The target is a phosphopantetheine binding protein from Rhodobacterales. Its site combines a hydrophobic helical surface, bordered by acidic side chains, with a loop whose backbone is available for hydrogen bonding.

Target sequence: MTDYSAQIIEAICEIDETRSPGSLGPQTRFEADLGFDSGSFIELFLILEETVEGFTLGSARLAPEDFSTIQALSDFIVRRMIELRVAA

The starting design is a helical minibinder of 91 residues: RKKKRKRRRRLSKSERRELFFTALQALSQFREALEAGGDEEDLEEFEEYAREIIEDHREQVDDDDDDDDVENAFDIIEDRFEKYREMYRRR

Co-folded model of the target and the binder:
Amino acid sequence: MTDYSAQIIEAICEIDETRSPGSLGPQTRFEADLGFDSGSFIELFLILEETVEGFTLGSARLAPEDFSTIQALSDFIVRRMIELRVAA
Amino acid sequence: RKKKRKRRRRLSKSERRELFFTALQALSQFREALEAGGDEEDLEEFEEYAREIIEDHREQVDDDDDDDDVENAFDIIEDRFEKYREMYRRR
């Protein structure tokens, strides 16, 4: 139901100004398509923690597949928000 | 004869990414503790824990890598940590 792709796309465009929002979609791969390195992922999560209300990475398990594509990361954030609601 | 164990300090790209995420998670946990509103002693323990993890991981990466992206990523993490510390001190 809730989808965080828009926030992820905005964060990507902050990190890489050469990207337009219309060029990004749920199947876009962070490494293979966008060339993200470790620093890019750090910036991405920091931006998302500030822009997605209530989201924190905390001690959540983060597997490589969770940040493979924009949709995968959106799905991870959905699951994390559920965890945060239950723990609260 | 000199045997240097350089290989232990040489990190793969994947290993560096794991160190970055661990440092990021320590920062995130510190933010969670601040938002939970613990007493001053508890928050100081979380702060020390997070700072030690971030510093240790930065040392491992810096010691093995001259990449500017690595240093920039840790500078971002440390800047955010200082912002959270300032928020705590102003409470």
């Amino acid at each position: 139901m809730t989808d965080y792709s828009a926030q992820i796309i905005e964060a990507i465009c902050e990190i890489d100004e050469t990207r337009s929002p219309g060029s990004l979609g749920p199947q876009t791969r962070f490494e293979a398509d966008l060339g993200f390195d470790s620093g890019s992922f750090i910036e991405l999560f920091l931006i998302l923690e500030e822009t997605v209300e209530g989201f924190t990475l905390g001690s959540a398990r983060l597997a490589p597949e969770d940040f493979s594509t924009i949709q995968a990361l959106s799905d991870f954030i959905v699951r994390r928000m559920i965890e945060l609601r239950v723990a609260a | 004869r000199k045997k240097k164990r350089k290989r232990r300090r040489r990190l793969s790209k994947s290993e560096r990414r794991e160190l970055f995420f661990t440092a990021l998670q320590a920062l995130s946990q510190f933010r969670e503790a601040l938002e939970a509103g613990g007493d001053e002693e508890d928050l100081e323990e979380f702060e020390e824990y997070a700072r030690e993890i971030i510093e240790d991981h930065r040392e491992q990466v810096d010691d093995d890598d001259d990449d500017d992206d690595v240093e920039n990523a840790f500078d971002i993490i440390e800047d955010r940590f200082e912002k959270y510390r300032e928020m705590y001190r102003r409470r």

Binder helix 1 lies across target Phe41, Ile42 and Phe45 and reaches the loop from Thr56 to Ala60. Binder helix 3 runs past target Ile42, Glu43, Leu46 and Glu50. All structures and outcomes here are computed predictions, and experiments might show something different. Each variant is made from, and compared with, the reference, meaning the best design so far.

## Variant 1

What does S28W+Q29T do in helix 1?

It scores far below the reference. Binder Ser28 originally hydrogen bonds to target Glu49 and the backbone of Leu57 and Gly58, while binder Gln29 rests against Gly58. The variant cannot be placed reliably on the target. Tryptophan is probably too bulky for the serine's niche, though Q29T may contribute.

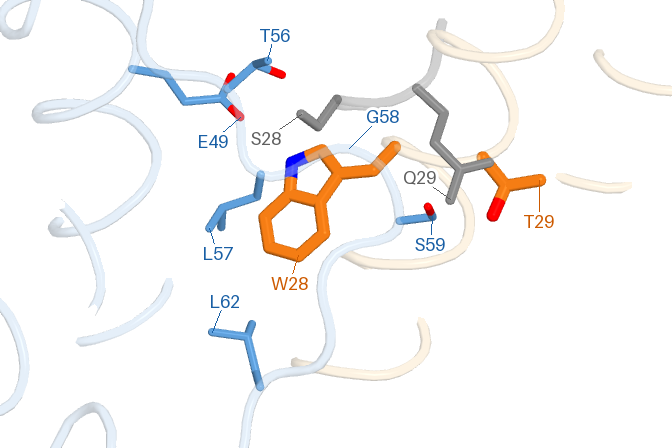
S28W+Q29T near target Glu49, Leu57 and Gly58, with old side chains in gray, new ones in orange and target residues in blue. In every panel, a dashed line is a polar contact in that particular model; a bond that most other predictions lack is treated as absent in the text.

## Variant 2

How does the same helix respond to F20Y+S28P?

The pair is predicted to destabilize the complex greatly, and the binder's position becomes uncertain. Tyrosine adds a hydroxyl where binder Phe20 meets target Ser38 and Ile42. Proline removes the hydroxyl of binder Ser28 and tends to disrupt helices, making it the likelier cause, although the effects are not separated.

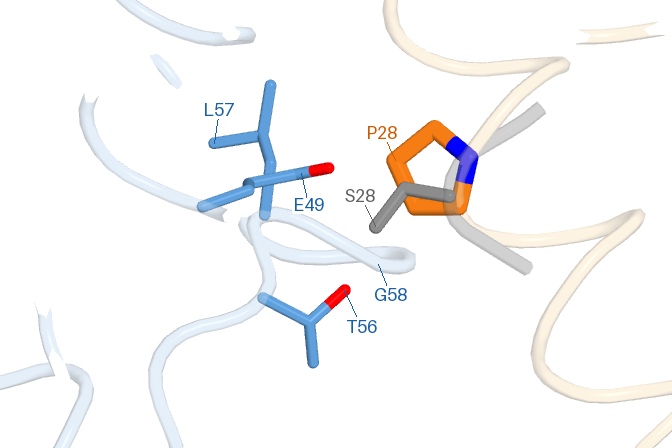
S28P beside target Glu49, Thr56, Leu57 and Gly58.

## Variant 3

What happens when F20K replaces an aromatic ring with a flexible, charged chain?

The variant scores about level with the reference and is not kept. Binder Lys20 gives up contact with target Ile42 but hydrogen bonds to Ser38, as binder Asp69 now does too. These polar contacts may offset the lost hydrophobic packing.

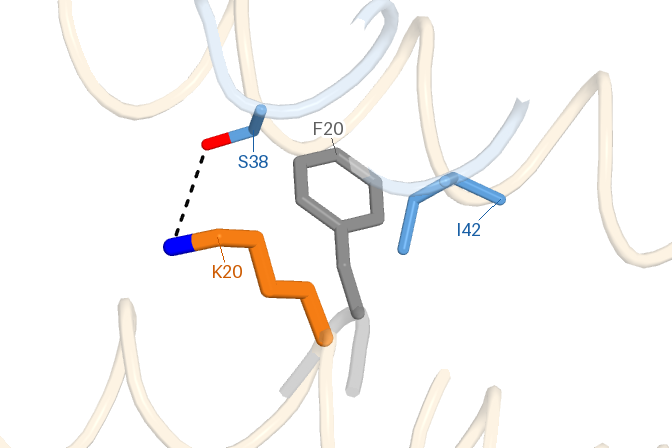
F20K with target Ser38 and Ile42.

## Variant 4

Where does Q25E+R80V, spanning helices 1 and 3, leave the design?

It scores far below the reference, with no dependable bound arrangement. In the reference, binder Gln25 hydrogen bonds to the backbone of target Gly58 and Ala60, and binder Arg80 lies against target Leu46 and forms a salt bridge with Glu50. Glutamate lacks glutamine's hydrogen bond donor, and valine lacks arginine's reach and charge. Either loss could matter at this acidic site.

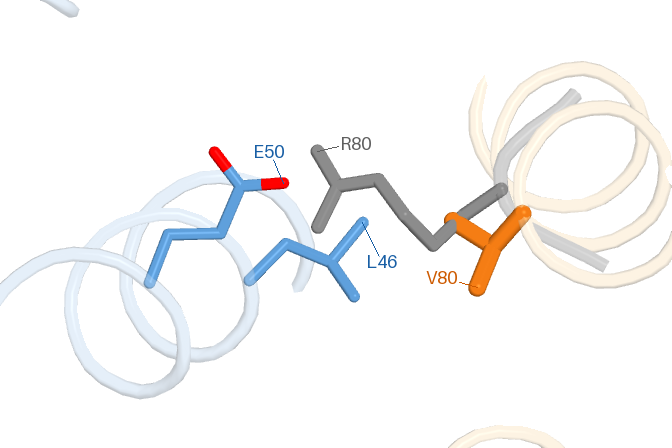
R80V, overlaid on the earlier design's pose, near target Leu46 and Glu50.

## Variant 5

What follows from R17H+E32K, at opposite ends of helix 1?

Together they are predicted to destabilize the complex. Binder His17 trades a salt bridge with target Glu31 for a hydrogen bond. Binder Glu32 had a hydrogen bond to target Thr56 and a salt bridge with target Arg80; lysine loses both and puts a positive charge near that arginine. Poorer charge pairing is a plausible explanation.

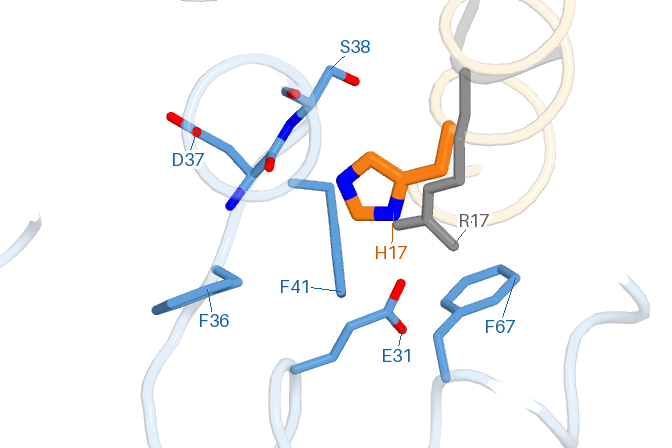
R17H among target Glu31, Ser38, Phe41 and Phe67.

## Variant 6

Does shortening an acidic side chain in helix 2, with E40D, make a difference?

Yes, this variant scores above the starting design and becomes the reference. Neither glutamate nor aspartate at binder position 40 keeps a lasting contact with the target, so the interface does not explain the gain.

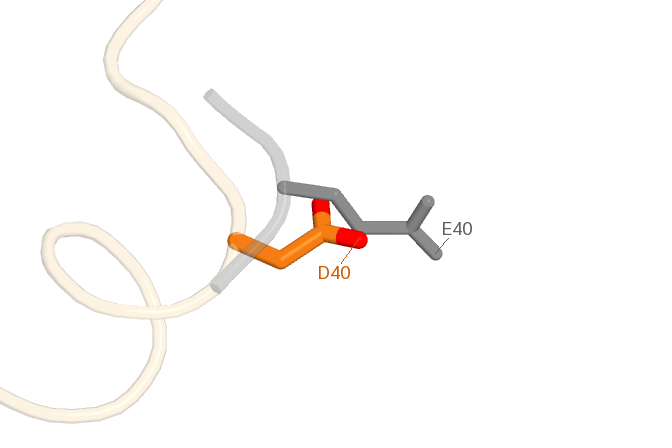
E40D, with no target residue close enough to draw.

## Variant 7

How does the charge-preserving mutation R17K fare in helix 1?

It scores below the reference. Binder Lys17 still touches target Phe67, but the salt bridge with target Glu31 disappears. Positive charge alone seems insufficient: arginine's longer reach and broad guanidinium group probably suit this carboxylate better.

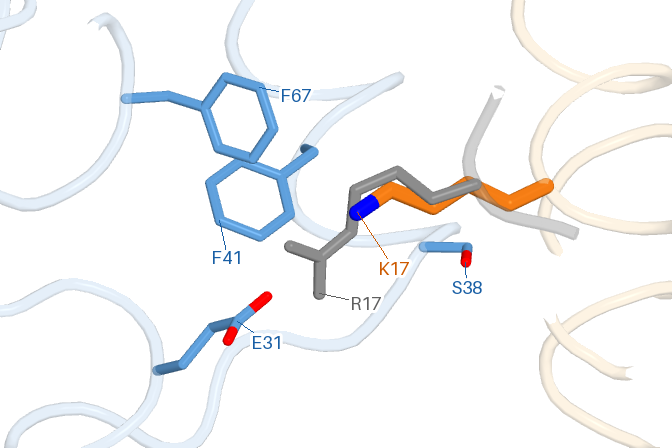
R17K with target Glu31, Ser38, Phe41 and Phe67.

## Variant 8

What is the effect of R1S+I77L, at the N terminus and in helix 3?

This pair is predicted to stabilize the complex, and both mutations join E40D in the reference. Binder residue 1 has no persistent target contact in either form, and binder Leu77 meets target Ile42 as isoleucine did. Leucine may fit better or favor the helix, but neither mutation can be credited alone.

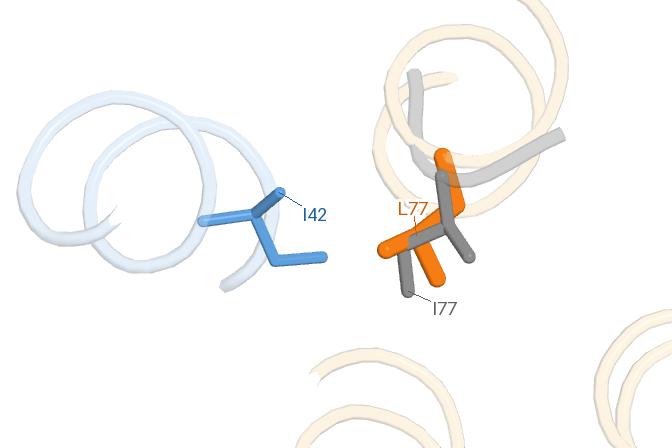
I77L next to target Ile42.

## Variant 9

What comes of removing a negative charge from helix 3 with D75S?

Predicted stability is essentially unchanged, and the reference stays. Binder position 75 has no consistent target partner as aspartate or serine, which may be why its charge matters little.

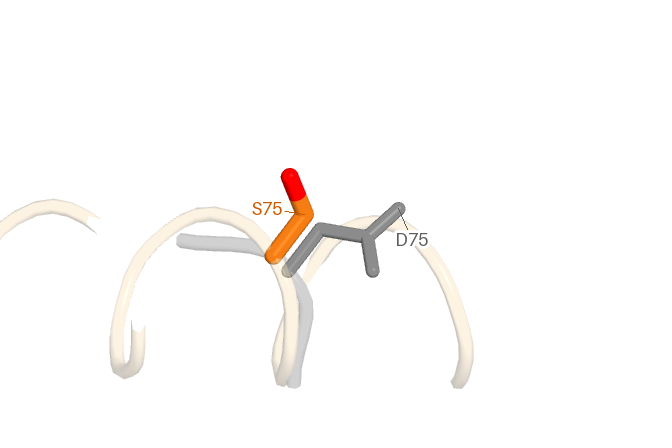
D75S, with no target residue in drawing range.

## Variant 10

How does D64L, which makes a helix 2 position hydrophobic, compare?

It scores about the same as the reference and is set aside. Neither side chain engages the target steadily. Elsewhere, binder Asp69 loses the packing and backbone hydrogen bond it makes with target Ser38 in the current reference, apparently at little cost.

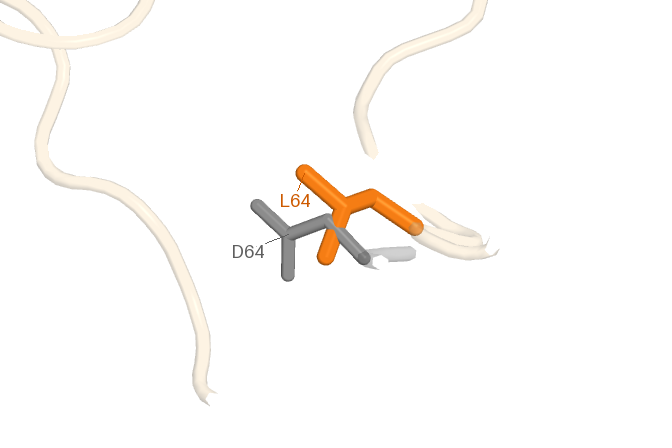
D64L, with no target residue near enough to show.

## Variant 11

What happens when Q25A trims a helix 1 side chain to a methyl group?

The mutation is predicted to destabilize the complex. Binder Gln25 lies against target Leu57 and hydrogen bonds to the backbone of Gly58 and Ala60, whereas alanine only grazes Gly58. This single change suggests that the target loop rewards a polar side chain long enough to reach its backbone.

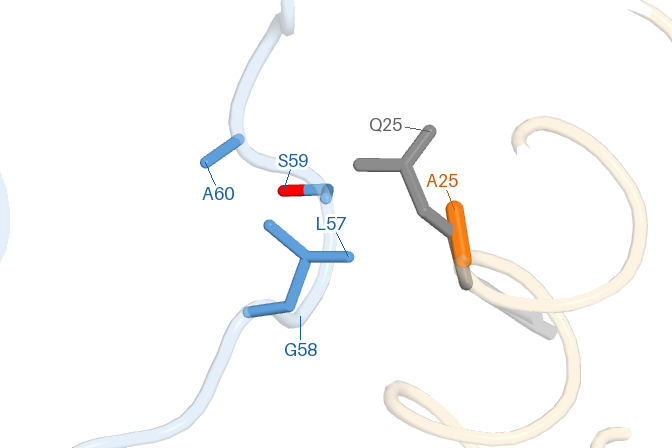
Q25A beside target Leu57, Gly58, Ser59 and Ala60.

## Variant 12

What does D69N+Y84T do in helix 3?

The variant scores below the reference. Binder Asn69 replaces a like-charge approach to target Asp37 with a hydrogen bond, but loses the contacts with target Ser38. Binder Thr84 gives up tyrosine's light touch on target Leu46 and Glu49. These losses may outweigh the relief of repulsion, though each mutation's share is unknown.

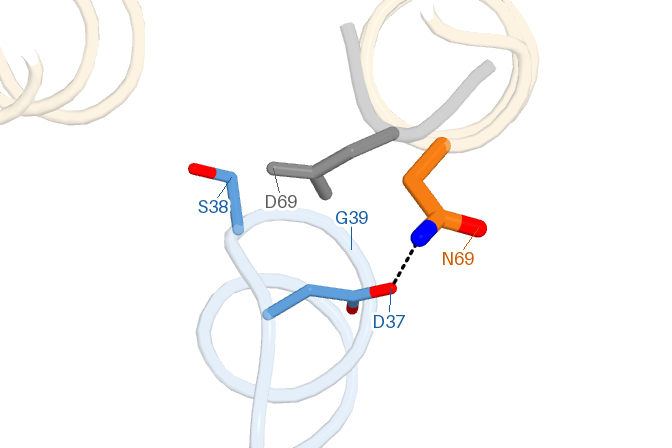
D69N with target Asp37, Ser38 and Gly39.

## Variant 13

How does the design respond to two tyrosines in helix 3, D69Y+L77Y?

They are predicted to destabilize the complex severely. Binder Tyr69 touches target Asp37 without aspartate's hydrogen bonds to Ser38, and binder Tyr77 still meets target Ile42. The contacts alone do not explain so large a drop; the bulky rings may keep the helix from seating well.

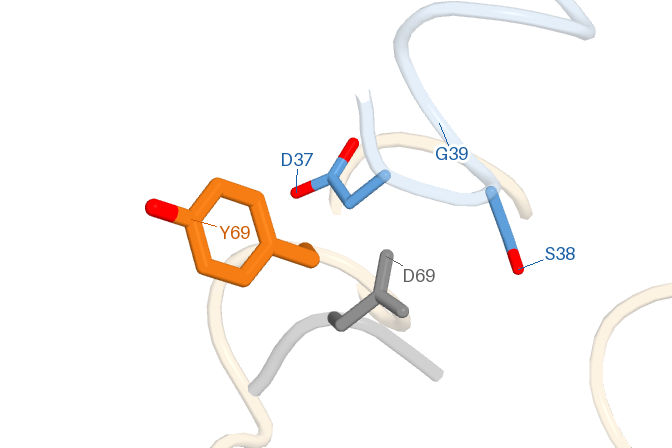
D69Y near target Asp37, Ser38 and Gly39.

## Variant 14

Where does Q25H+E32A, in helix 1, stand?

It scores below the reference. Binder His25 retains contact with target Leu57 and the hydrogen bond to Gly58, but misses Ala60. Binder Ala32 can neither hydrogen bond to target Thr56 nor pair with target Arg80. Both mutations thin the polar network around the loop, so either could be responsible.

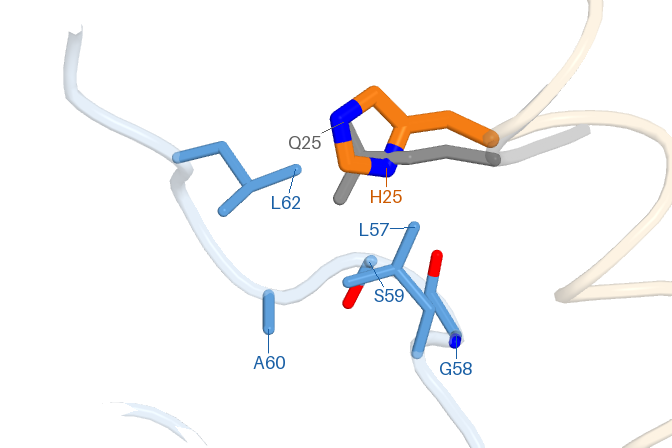
Q25H alongside target Leu57, Gly58 and Ala60.

## Variant 15

What does reversing a charge in helix 3 with D69K bring?

The variant scores on a par with the reference and is not adopted. Binder Lys69 forms a salt bridge with target Asp37 but loses aspartate's hydrogen bonds to target Ser38. The two effects may cancel, showing why a new salt bridge has to be weighed against what it replaces.

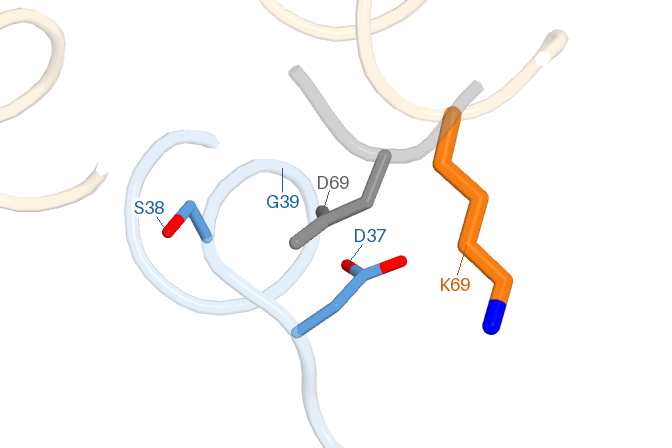
D69K beside target Asp37, Ser38 and Gly39.

## Variant 16

What happens when F20I+F81L makes two aromatic positions aliphatic?

The result scores above the reference, and both mutations are carried forward. In the outgoing reference, binder Phe20 touches target Ser38. Ile20 instead rests on target Ile42, which binder Phe21 now also reaches while leaving target Phe45. Better packing around Ile42 may help. Binder position 81, in helix 3, has no steady target contact but could act through the binder's own fold.

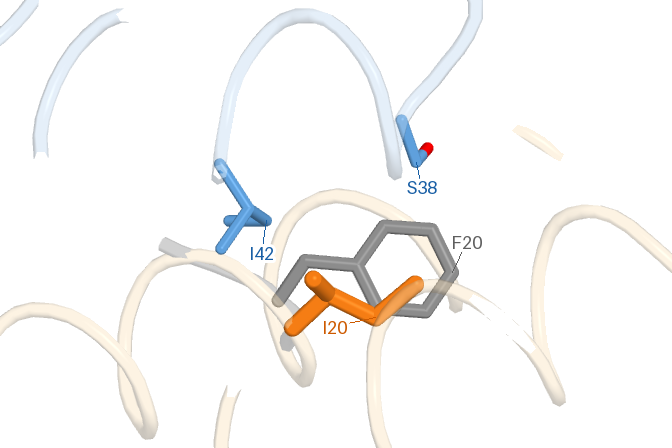
F20I with target Ser38 and Ile42.

## Variant 17

How does L24I+Q29A play out in the middle of helix 1?

It is predicted to destabilize the complex substantially. Binder Leu24 nestles among target Ile42, Phe45, Leu46 and Leu57, but isoleucine, branching nearer the backbone, misses Phe45 and Leu46. Binder Ala29 only brushes target Gly58, and binder Ser28 and Arg31 lose hydrogen bonds to the target backbone. Shape at position 24 probably matters, although Q29A may share the blame.

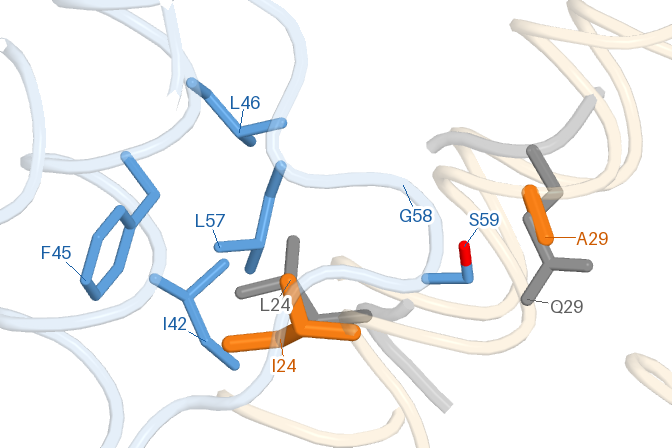
L24I+Q29A with target Ile42, Phe45, Leu46, Leu57 and Gly58.

## Variant 18

Does E44A, which removes a carboxylate from helix 2, alter the prediction?

Hardly: it scores roughly even with the reference, which is retained. Binder residue 44 makes no sustained target contact before or after, and both amino acids suit a helix.

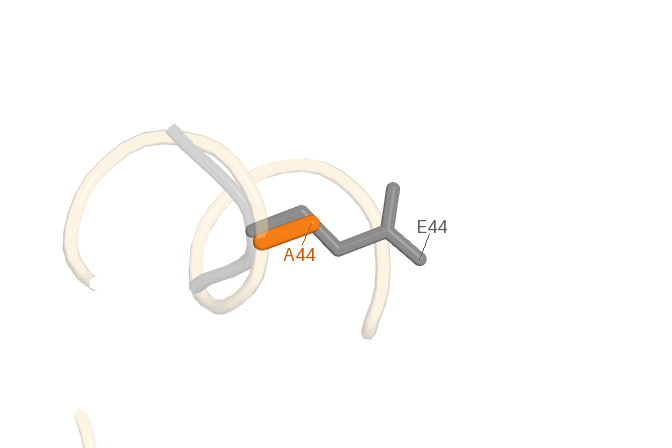
E44A, with no target residue close enough to appear.

## Variant 19

What results from Q29H+K83N, in helices 1 and 3?

This variant scores far below the reference. Binder His29 stays against target Gly58 and adds a hydrogen bond to Ser59, but binder Ser28 loses its packing against target Leu57. Binder Asn83 also forfeits lysine's salt bridge with target Glu50. The lost charge pair, a disturbed fit at the loop, or both could account for the drop.

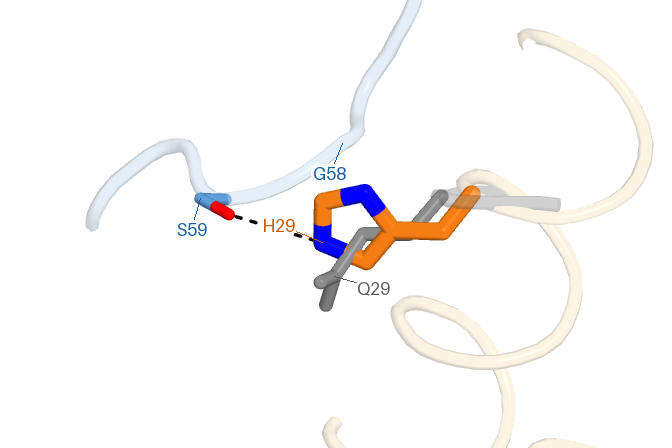
Q29H next to target Gly58 and Ser59.

## The design and its lessons

The best design carries R1S+F20I+E40D+I77L+F81L and scores far above the start, with a confidently predicted interface. Its sequence is: SKKKRKRRRRLSKSERRELIFTALQALSQFREALEAGGDDEDLEEFEEYAREIIEDHREQVDDDDDDDDVENAFDILEDRLEKYREMYRRR

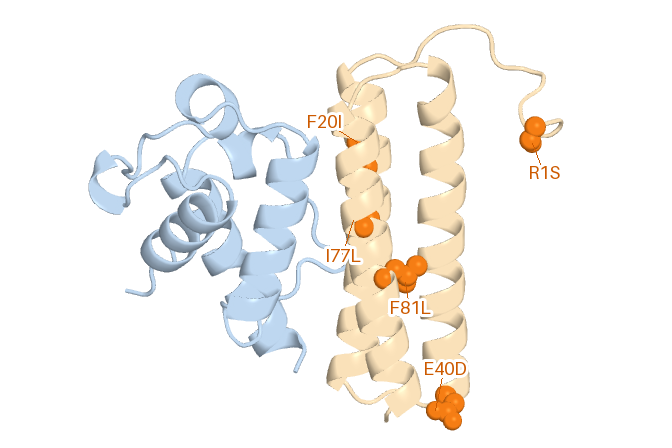
The final complex, with the target in pale blue, the binder in pale orange and side chains that differ from the start as orange spheres.

The predictions favor a hydrophobic center built around target Ile42. Binder Ile20, Leu24, Ile76 and Leu77 supply aliphatic side chains, while aromatic Phe21 also reaches target Phe41 and Phe67. Along the target loop, they favor polar residues of suitable length: binder Gln25 and the small Ser28 for backbone hydrogen bonds, with Gln29 alongside. At the rim, the preferred design pairs binder Arg17 with target Glu31, binder Glu32 with target Arg80, and binder Arg80 and Lys83 with target Glu50. Binder position 69 accepts either charge.

Single mutations argue against lysine at binder position 17 and alanine at 25. Paired mutations suggest, less directly, avoiding bulk or proline at 28, isoleucine at 24, replacement of Gln29, tyrosines at 69 and 77, and removal of the rim salt bridges. Overall, the modelled target prefers closely fitted hydrophobic side chains with the surrounding hydrogen bonds and charge pairs left intact.